Nanobody design against the SSCRP protein from leotiomyceta

Target sequence: MHFSTASLLAVLSASAAAAEQMQINYYNDACSSYAGQVDVTWATKLYGGPDNCYNYHFGQFANIANCYEGRCLCNFFSGQNCGGNNIGQANNGGNCVQVQNAQSFACYYS

Starting nanobody, numbered sequentially along the chain: QVQLVESGGGSAQPGGSLRLSCAVSGSIDDNVFLGWFRQAPGKQRELVARIFVAFDVANYADSVKGRFTISRDNGWNTVYLQSNSLKPEDSAVYYCNVNAFSISRNVGYNYWGQGTQVTVSS

Structure prediction before any mutation:
């Protein structure tokens, strides 16, 4: 059996370290059993432009599992295009947010 | 205890401009949305624009992007909607809104102004 983890780690380190501002984890329970994630550089982009809103829904609960900036915050919305009501807010304190009714979200860092 | 008073509504010709203002009284922190919604007869109230104060980031409805600009003063006492290149479909009652979210209570609070009519002739 061969595992070239060193080669894989080198490639993944180069691409991952440059891109990510925060990691959102998704759960089907109250933030206990990891079910998926969104990295805020590929699936959801946070920036100061018109596309800072992403139409995405997964799972029942979410939190900010990792914040690679000084401050991270995400708002979850009941409508598409960050419309409707702000039904949940996560920060880098790791609070668990109910997202079953969210259709979009926007994230911010500083 | 937040009070919102809108002004600046009125009539405009197509292609004209109006500037809506909302005076916000009461104590609010920066973890709030300040914004504008509108409602035309027979339609649901829809988001026009809002700004998340903590990060000074604005979001706009697709129908107004490039034509409307939301802004606020440094003290968070007044929020503005500069509405340019007005169209008849922009005719509606415009409502100022403050939305605050309490993470500890896991609940949002909405405060609404009385509304100001904007009418763009066809």
């Amino acid at each position: 059996m061969h595992f070239s983890t060193a080669s894989l780690l080198a490639v993944l380190s180069a691409s991952a370290a440059a891109a990510e501002q925060m990691q959102i984890n998704y759960y089907n329970d109250a933030c206990s059993s990891y079910a998926g994630q969104v990295d805020v550089t590929w699936a959801t982009k946070l920036y100061g432009g018109p596309d800072n809103c992403y139409n995405y829904h997964f799972g029942q609960f979410a939190n900010i599992a990792n914040c690679y900036e000084g401050r991270c915050l995400c708002n979850f919305f009941s409508g598409q295009n960050c419309g409707g009501n702000n039904i949940g807010q996560a920060n880098n304190g790791g609070n668990c947010v109910q997202v079953q009714n969210a259709q979009s979200f926007a994230c911010y860092y500083s | 205890q937040v009070q919102l008073v809108e002004s600046g509504g009125g009539s405009a010709q197509p292609g004209g401009s109006l500037r809506l203002s909302c005076a916000v009284s009461g104590s609010i922190d920066d973890n709030v949305f300040l914004g504008w919604f509108r409602q035309a007869p027979g339609k649901q109230r829809e988001l026009v624009a809002r700004i998340f104060v903590a990060f000074d980031v604005a979001n706009y409805a697709d129908s107004v992007k490039g034509r409307f600009t939301i802004s606020r003063d440094n003290g968070w006492n007044t929020v503005y909607l500069q509405s340019n290149s007005l169209k008849p479909e922009d005719s509606a009652v415009y409502y100022c809104n403050v939305n605050a979210f309490s993470i500890s209570r896991n609940v949002g609070y909405n405060y609404w102004g009385q509304g100001t009519q904007v009418t763009v002739s066809s």

All structures were computer models, and all effects on binding were predicted from them rather than measured.

1. The first candidate, with binder changes Phe52Leu in CDR2 and Ile103Gln in CDR3, was predicted to bind far worse than the starting nanobody. Phe52 had rested against target Leu73 and Tyr108, and Ile103 against target Gln89, Asn91 and Asn95. The candidate could not be placed reliably on the target, so the cost of losing the ring could not be separated from that of making position 103 polar. The starting nanobody remained the parent sequence.

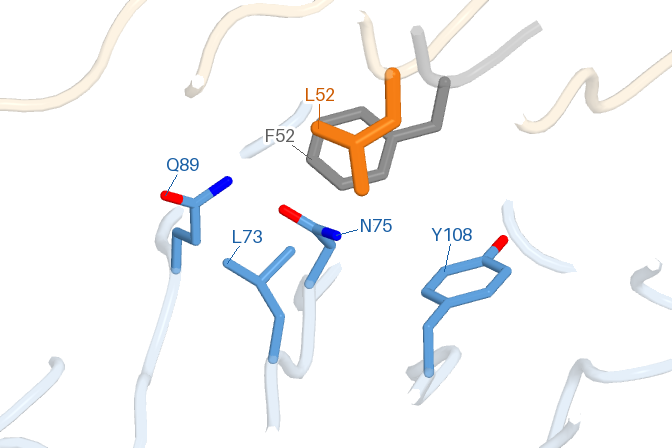
Phe52Leu is shown near target Leu73, Asn75, Gln89 and Tyr108, with the old side chain gray, the new one orange and target residues blue. Dashes in these pictures mark polar contacts in a single prediction; the text follows the consensus of the predictions, so the two can differ.

2. Phe52Ile with Phe55Met was predicted to destabilize the complex severely. These CDR2 rings had together covered target Arg71, Leu73, Tyr108 and Tyr109. Both replacements were hydrophobic, yet no dependable bound structure emerged, suggesting that hydrophobicity alone did not suffice. Neither was kept.

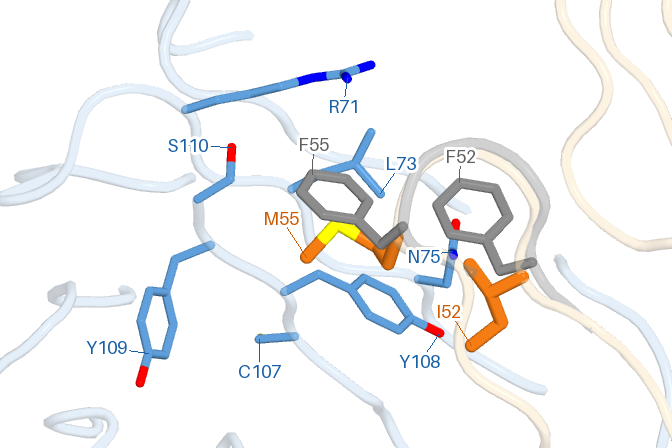
Phe52Ile and Phe55Met are overlaid on the parent's pose near target Arg71, Leu73, Tyr108 and Tyr109.

3. Phe33Met with Phe55Leu was predicted to impair binding greatly and was dropped. In CDR1, Phe33 had lain against target Asn75, Phe77 and Asn86, while binder Phe55 had met target Arg71, Tyr108 and Tyr109. Flat rings may have fitted these partly aromatic surfaces better, but the new contacts were uncertain and neither change was isolated.

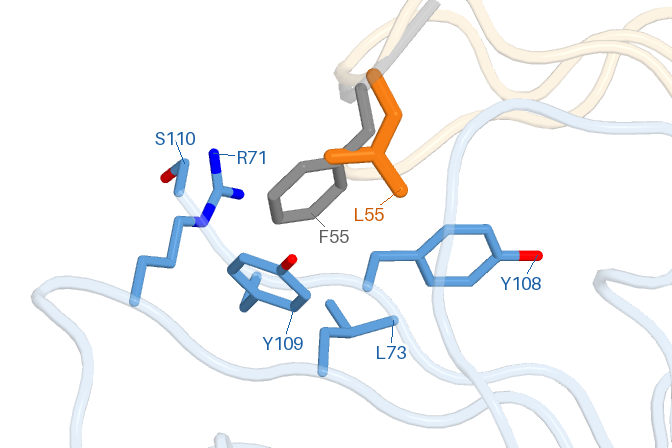
Phe55Leu is superimposed on the parent's pose beside target Arg71, Tyr108 and Tyr109.

4. Ala54Leu in CDR2 was predicted to improve binding. The alanine had only grazed target Arg71, whereas leucine reached far enough to pack against it. Arginine has a stretch of methylene groups beneath its charged tip, so a larger nonpolar neighbour plausibly buried more surface. This candidate became the parent sequence.

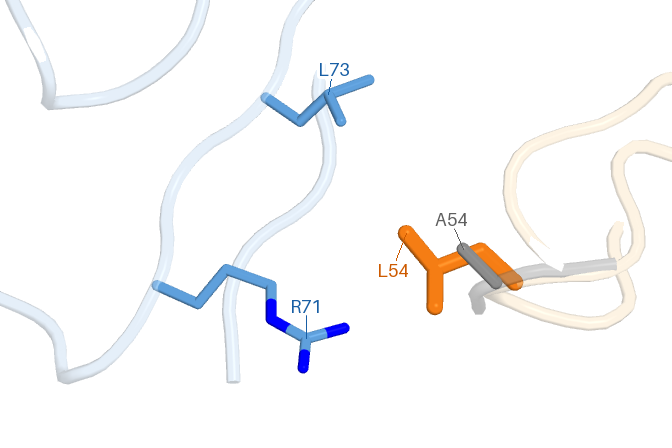
Ala54Leu is shown beside target Arg71 and Leu73.

5. With Phe55Asn, the nanobody was predicted to bind far worse, and the change was set aside. The ring had leaned on target Tyr108 and Tyr109, and no trustworthy placement was found with asparagine. In this parent sequence, the small amide apparently could not make up for the lost aromatic packing.

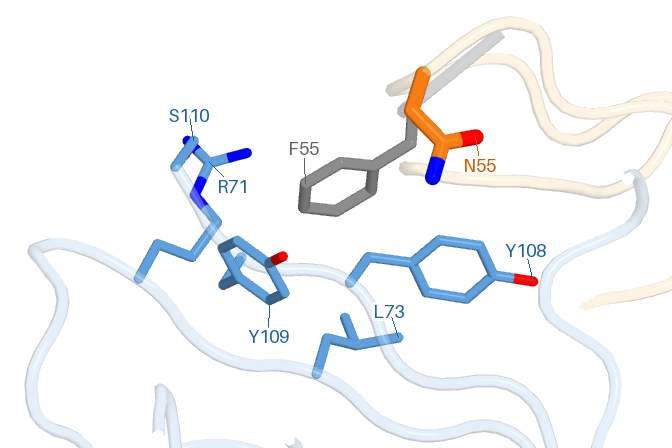
Phe55Asn is overlaid on the parent's pose near target Leu73, Tyr108 and Tyr109.

6. Asn31Tyr and Phe33Gln, both in CDR1, were predicted to destabilize the complex greatly. Asn31 had hydrogen-bonded to target Gln89, and Phe33 had covered target Asn75, Phe77 and Asn86. Added bulk at 31 or the missing ring at 33 could have been responsible, but the modelled complex was too uncertain to tell. The parent sequence stood.

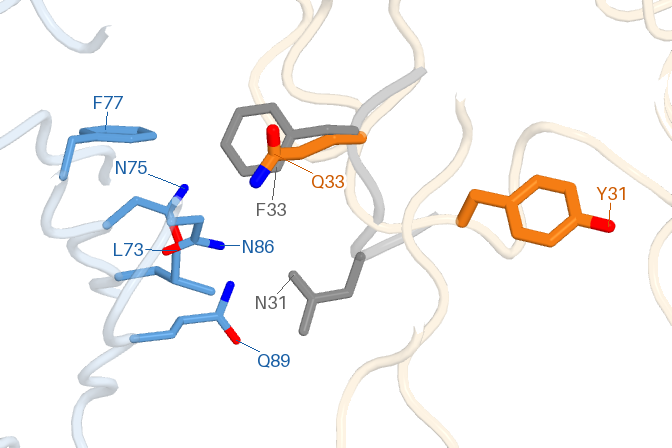
Asn31Tyr and Phe33Gln are laid over the parent's pose with target Asn75, Phe77, Asn86 and Gln89.

7. Arg105Ser in CDR3 was predicted to leave binding about the same. Neither side chain made a lasting contact with the target, which probably explained why removing a positive charge mattered so little. The candidate did not replace the parent sequence.

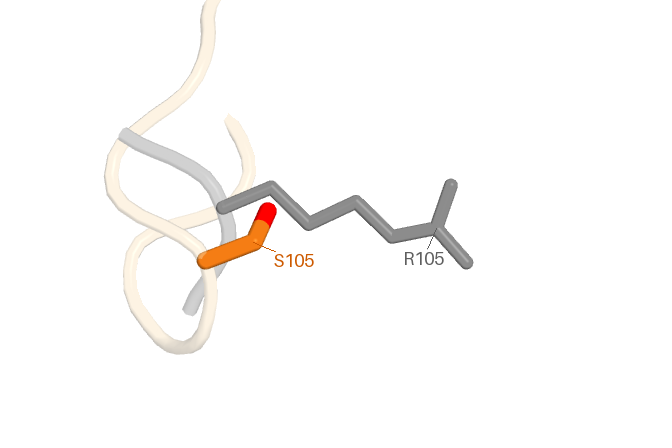
Arg105Ser is shown with no target residue near enough to draw.

8. The candidate carrying Arg50Leu and Phe101Leu was predicted to bind much worse and was discarded. Arg50 in CDR2 had lain along target Phe77 and hydrogen-bonded to the backbone of target Cys82 and Gly84. Phe101 in CDR3 had covered the target strand at Ile87, Gly88 and Gln89. Leucine offers neither side-chain hydrogen bonds nor a flat face, and either loss could have mattered, though no reliable structure showed which.

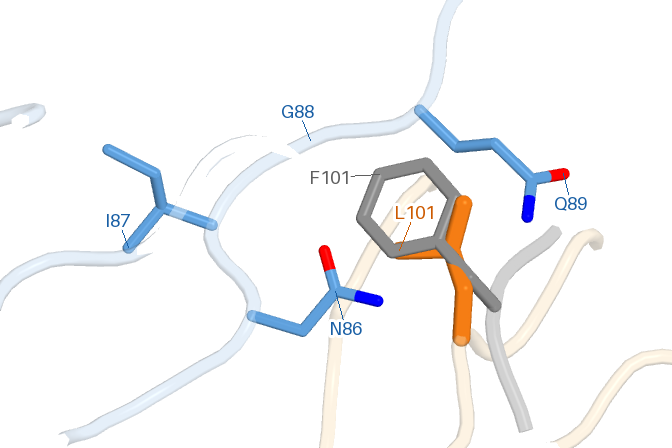
Phe101Leu is shown beside target Asn86, Ile87, Gly88 and Gln89.

9. Phe55Tyr with Phe101Met was predicted to impair binding severely. The first change added a hydroxyl to the ring facing target Tyr108 and Tyr109, and the second put a flexible chain where a ring had covered target Ile87 through Gln89. The binding arrangement was unresolved, leaving the cause open. Both changes were dropped.

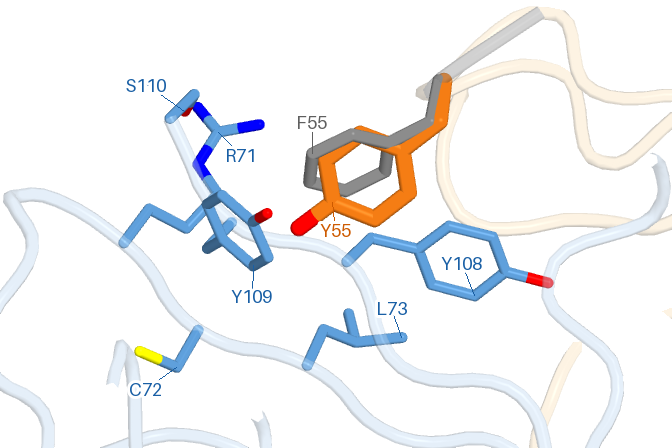
Phe55Tyr is superimposed on the parent's pose near target Arg71, Tyr108 and Tyr109.

10. Arg105Ser with Gly108Ala, both in CDR3, was predicted to stabilize the complex. Binder Ser105 still had no persistent partner, and binder Ala108 merely brushed target Asn86, where the glycine had made no steady contact. However, binder Asn99 gained a hydrogen bond to the backbone of target Asn86. Since Arg105Ser alone had been neutral in the same parent sequence, Gly108Ala was the likelier cause, perhaps by restricting the loop and positioning Asn99. Both changes were carried forward.

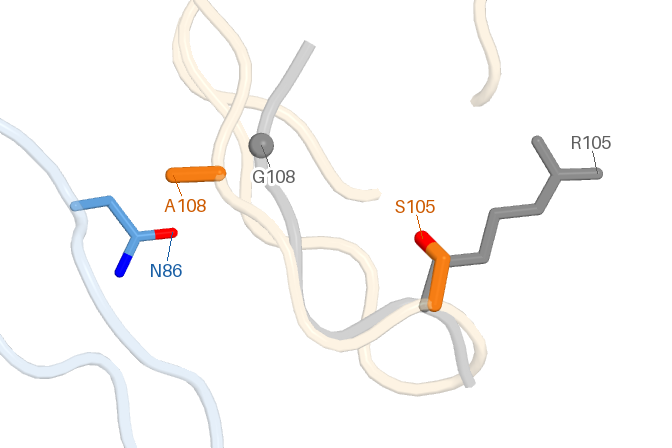
Gly108Ala and Arg105Ser are shown with target Asn86.

11. Leu54Thr with Asn106Tyr was predicted to bind far worse and was not retained. In this parent sequence, binder Leu54 only skimmed target Arg71, and Asn106 in CDR3 only skimmed target Cys96. Such light contacts did not explain so large a loss, and the candidate gave no credible complex to inspect.

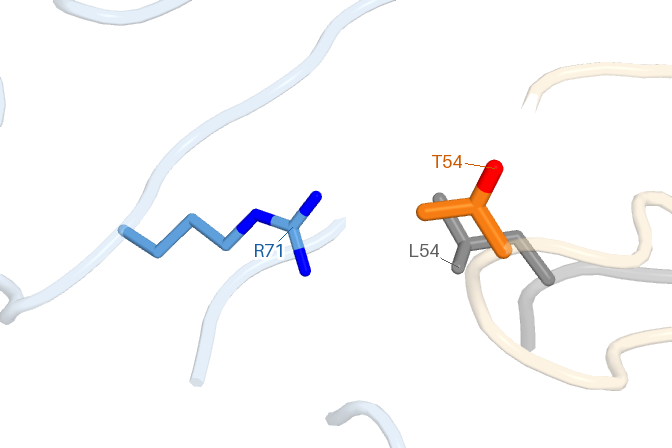
Leu54Thr is shown next to target Arg71.

12. Phe33Tyr and Phe101Met together were predicted to destabilize the complex greatly. Binder Tyr33 formed hydrogen bonds to target Asn75 and Tyr108 and still packed against target Asn75 and Phe77, but no longer against Asn86. Binder Met101 touched target Asn86 and Gly88, giving up Ile87 and Gln89. Binder Asn99 also lost its backbone hydrogen bond, and binder Ile103 left target Gln89 and Asn91. The new polar contacts apparently could not offset a loosened CDR3, and the parent sequence was kept.

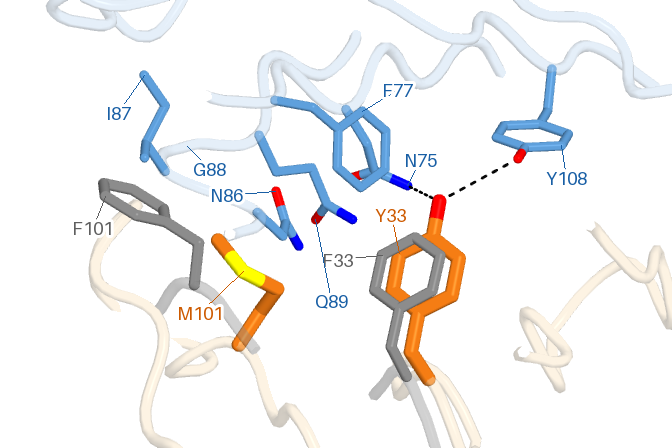
Phe33Tyr and Phe101Met are shown among target Asn75, Phe77, Asn86, Gly88 and Tyr108.

13. Asn99Ser with Phe101Met was predicted to impair binding and was rejected. The shorter serine scarcely reached target Asn86, whose backbone the asparagine had bonded. Methionine kept target Gly88 and Gln89 but lost Ile87, and binder Ile103 came away from target Gln89, Asn91 and Asn95. New packing of binder Phe55 against target Leu73 and Tyr109 did not compensate. Ile103 had now lost contacts in both interpretable Met101 complexes, hinting that the ring at 101 helped seat it.

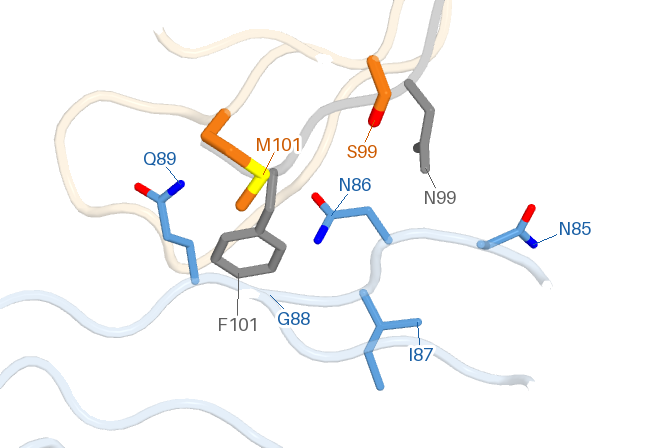
Asn99Ser and Phe101Met are shown along target Asn85 through Gln89.

14. Ile103Ser was predicted to make the nanobody bind worse. Isoleucine had spanned target Gln89, Asn91 and Asn95, whereas serine made no sustained contact, and binder Phe101 lost target Ile87. Binder Asn106 gained hydrogen bonds to target Asn95 and the Cys96 backbone, while binder Asn99 traded its bond to the backbone of target Asn86 for one to the side chain. Nonpolar bulk seemed worth more than these bonds, even against polar residues. Ile103 stayed.

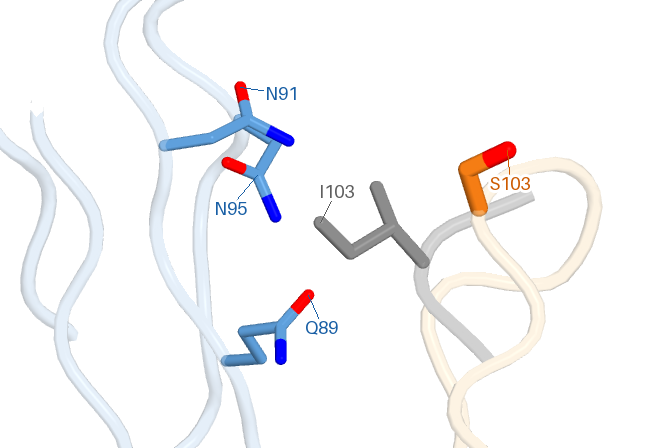
Ile103Ser is shown facing target Gln89, Asn91 and Asn95.

15. Phe52Ser was predicted to destabilize the complex severely and was discarded. The ring had sat against target Leu73, Asn75 and Tyr108. A small polar side chain probably could not cover this largely nonpolar patch, although no bound arrangement was certain enough to confirm that.

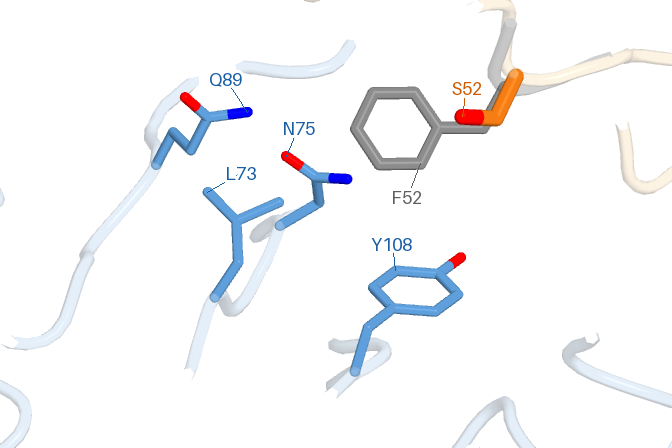
Phe52Ser is overlaid on the parent's pose near target Leu73, Asn75 and Tyr108.

16. The Phe52Val candidate was predicted to bind far worse, leaving the parent sequence unchanged. Valine offered a nonpolar side chain for target Leu73, Asn75 and Tyr108, yet the nanobody found no convincing placement. Together with serine, and the less conclusive paired changes to leucine and isoleucine, this suggested that the site needed the size or flat shape of the ring.

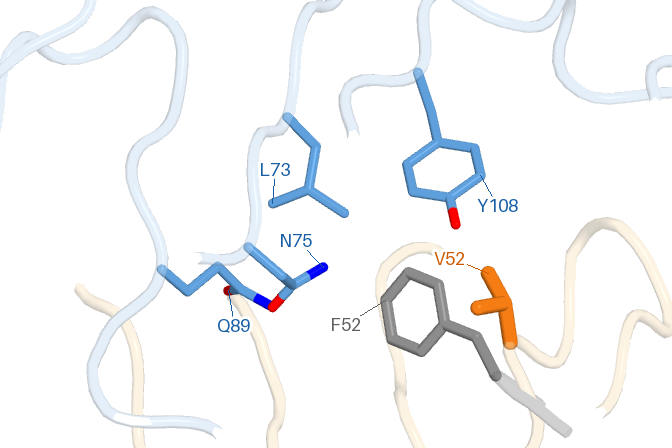
Phe52Val is shown with target Leu73, Asn75, Gln89 and Tyr108.

17. Arg50Lys with Phe55Asn was predicted to improve binding. Lysine preserved arginine's packing against target Phe77 and its hydrogen bonds to the backbone of target Cys82 and Gly84. Where Phe55 had rested on target Tyr108, Asn55 instead bonded to the backbone of target Leu46 and lay against target Tyr47. Binder Leu54 gained packing with target Leu46 and binder Phe101 with target Val97, while binder Val57 released target Tyr108. CDR2 appeared to have shifted toward a different target loop. Phe55Asn alone had fared badly in candidate 5, so its effect probably depended on Lys50, the intervening CDR3 changes, or both. The pair entered the parent sequence.

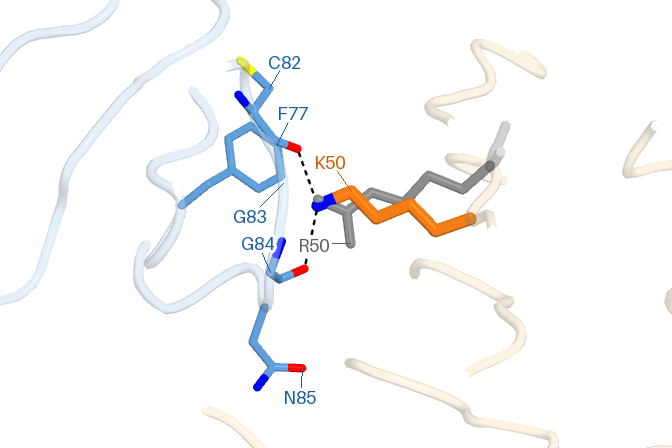
Arg50Lys is shown beside target Phe77 and Cys82 through Asn85.

18. Asn31Tyr with Phe101Tyr was predicted to impair binding greatly and was dropped. Binder Asn31 had hydrogen-bonded to target Gln89, and binder Phe101 had fitted against target Ile87, Gly88, Gln89 and Val97. Crowding at 31 or a buried hydroxyl at 101 could have been costly, but neither was tested alone and the new contacts could not be established.

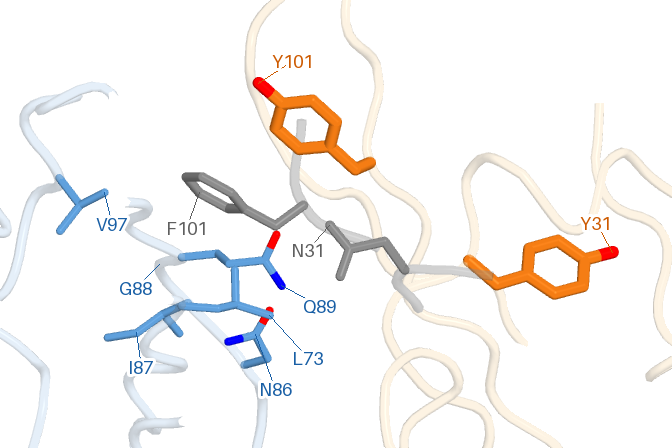
Asn31Tyr and Phe101Tyr are laid over the parent's pose near target Ile87, Gly88, Gln89 and Val97.

Candidate 17 was the best design overall. It carried Arg50Lys, Ala54Leu, Phe55Asn, Arg105Ser and Gly108Ala, had a confidently modelled interface, and was predicted to bind far better than the starting nanobody.

Final sequence: QVQLVESGGGSAQPGGSLRLSCAVSGSIDDNVFLGWFRQAPGKQRELVAKIFVLNDVANYADSVKGRFTISRDNGWNTVYLQSNSLKPEDSAVYYCNVNAFSISSNVAYNYWGQGTQVTVSS

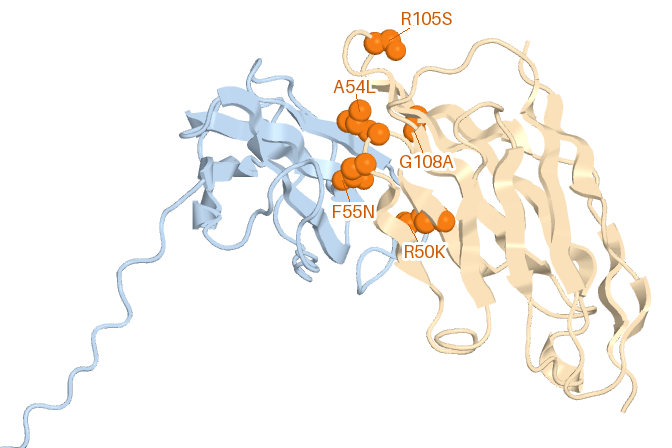
The whole final complex is shown with the target pale blue, the binder pale orange and the side chains that differ from the start as orange spheres.

The predictions favored a binder that covered the target's strands with large nonpolar side chains: Phe33 on target Asn75 and Phe77, Phe52 on target Leu73, Phe101 across target Ile87 to Gln89, and Ile103 on target Gln89, Asn91 and nearby Asn95. Single changes supported Phe52 and Ile103 directly, whereas the case for Phe33 and Phe101 rested on paired changes.

Around that core, they favored polar side chains able to hydrogen-bond to the backbone of target loops. Binder Lys50 reached target Cys82 and Gly84, and binder asparagines 55, 59, 99 and 106 reached target Leu46, Asn81, Asn86 and Cys96, respectively. Binder Asn31 also bonded to target Gln89, and framework Leu47 rested on target Gly83. Leucine was preferred to alanine at binder position 54, and alanine probably to glycine at 108, while 105 accepted arginine or serine. Asn55 was favored only alongside Lys50, Ser105 and Ala108.

The predictions argued against shrinking binder Phe52 or Ile103 and, less directly, against replacing Phe33 or Phe101 or putting tyrosine at 31. Extra hydrogen bonds did not improve predicted binding when they came at the expense of CDR3 packing.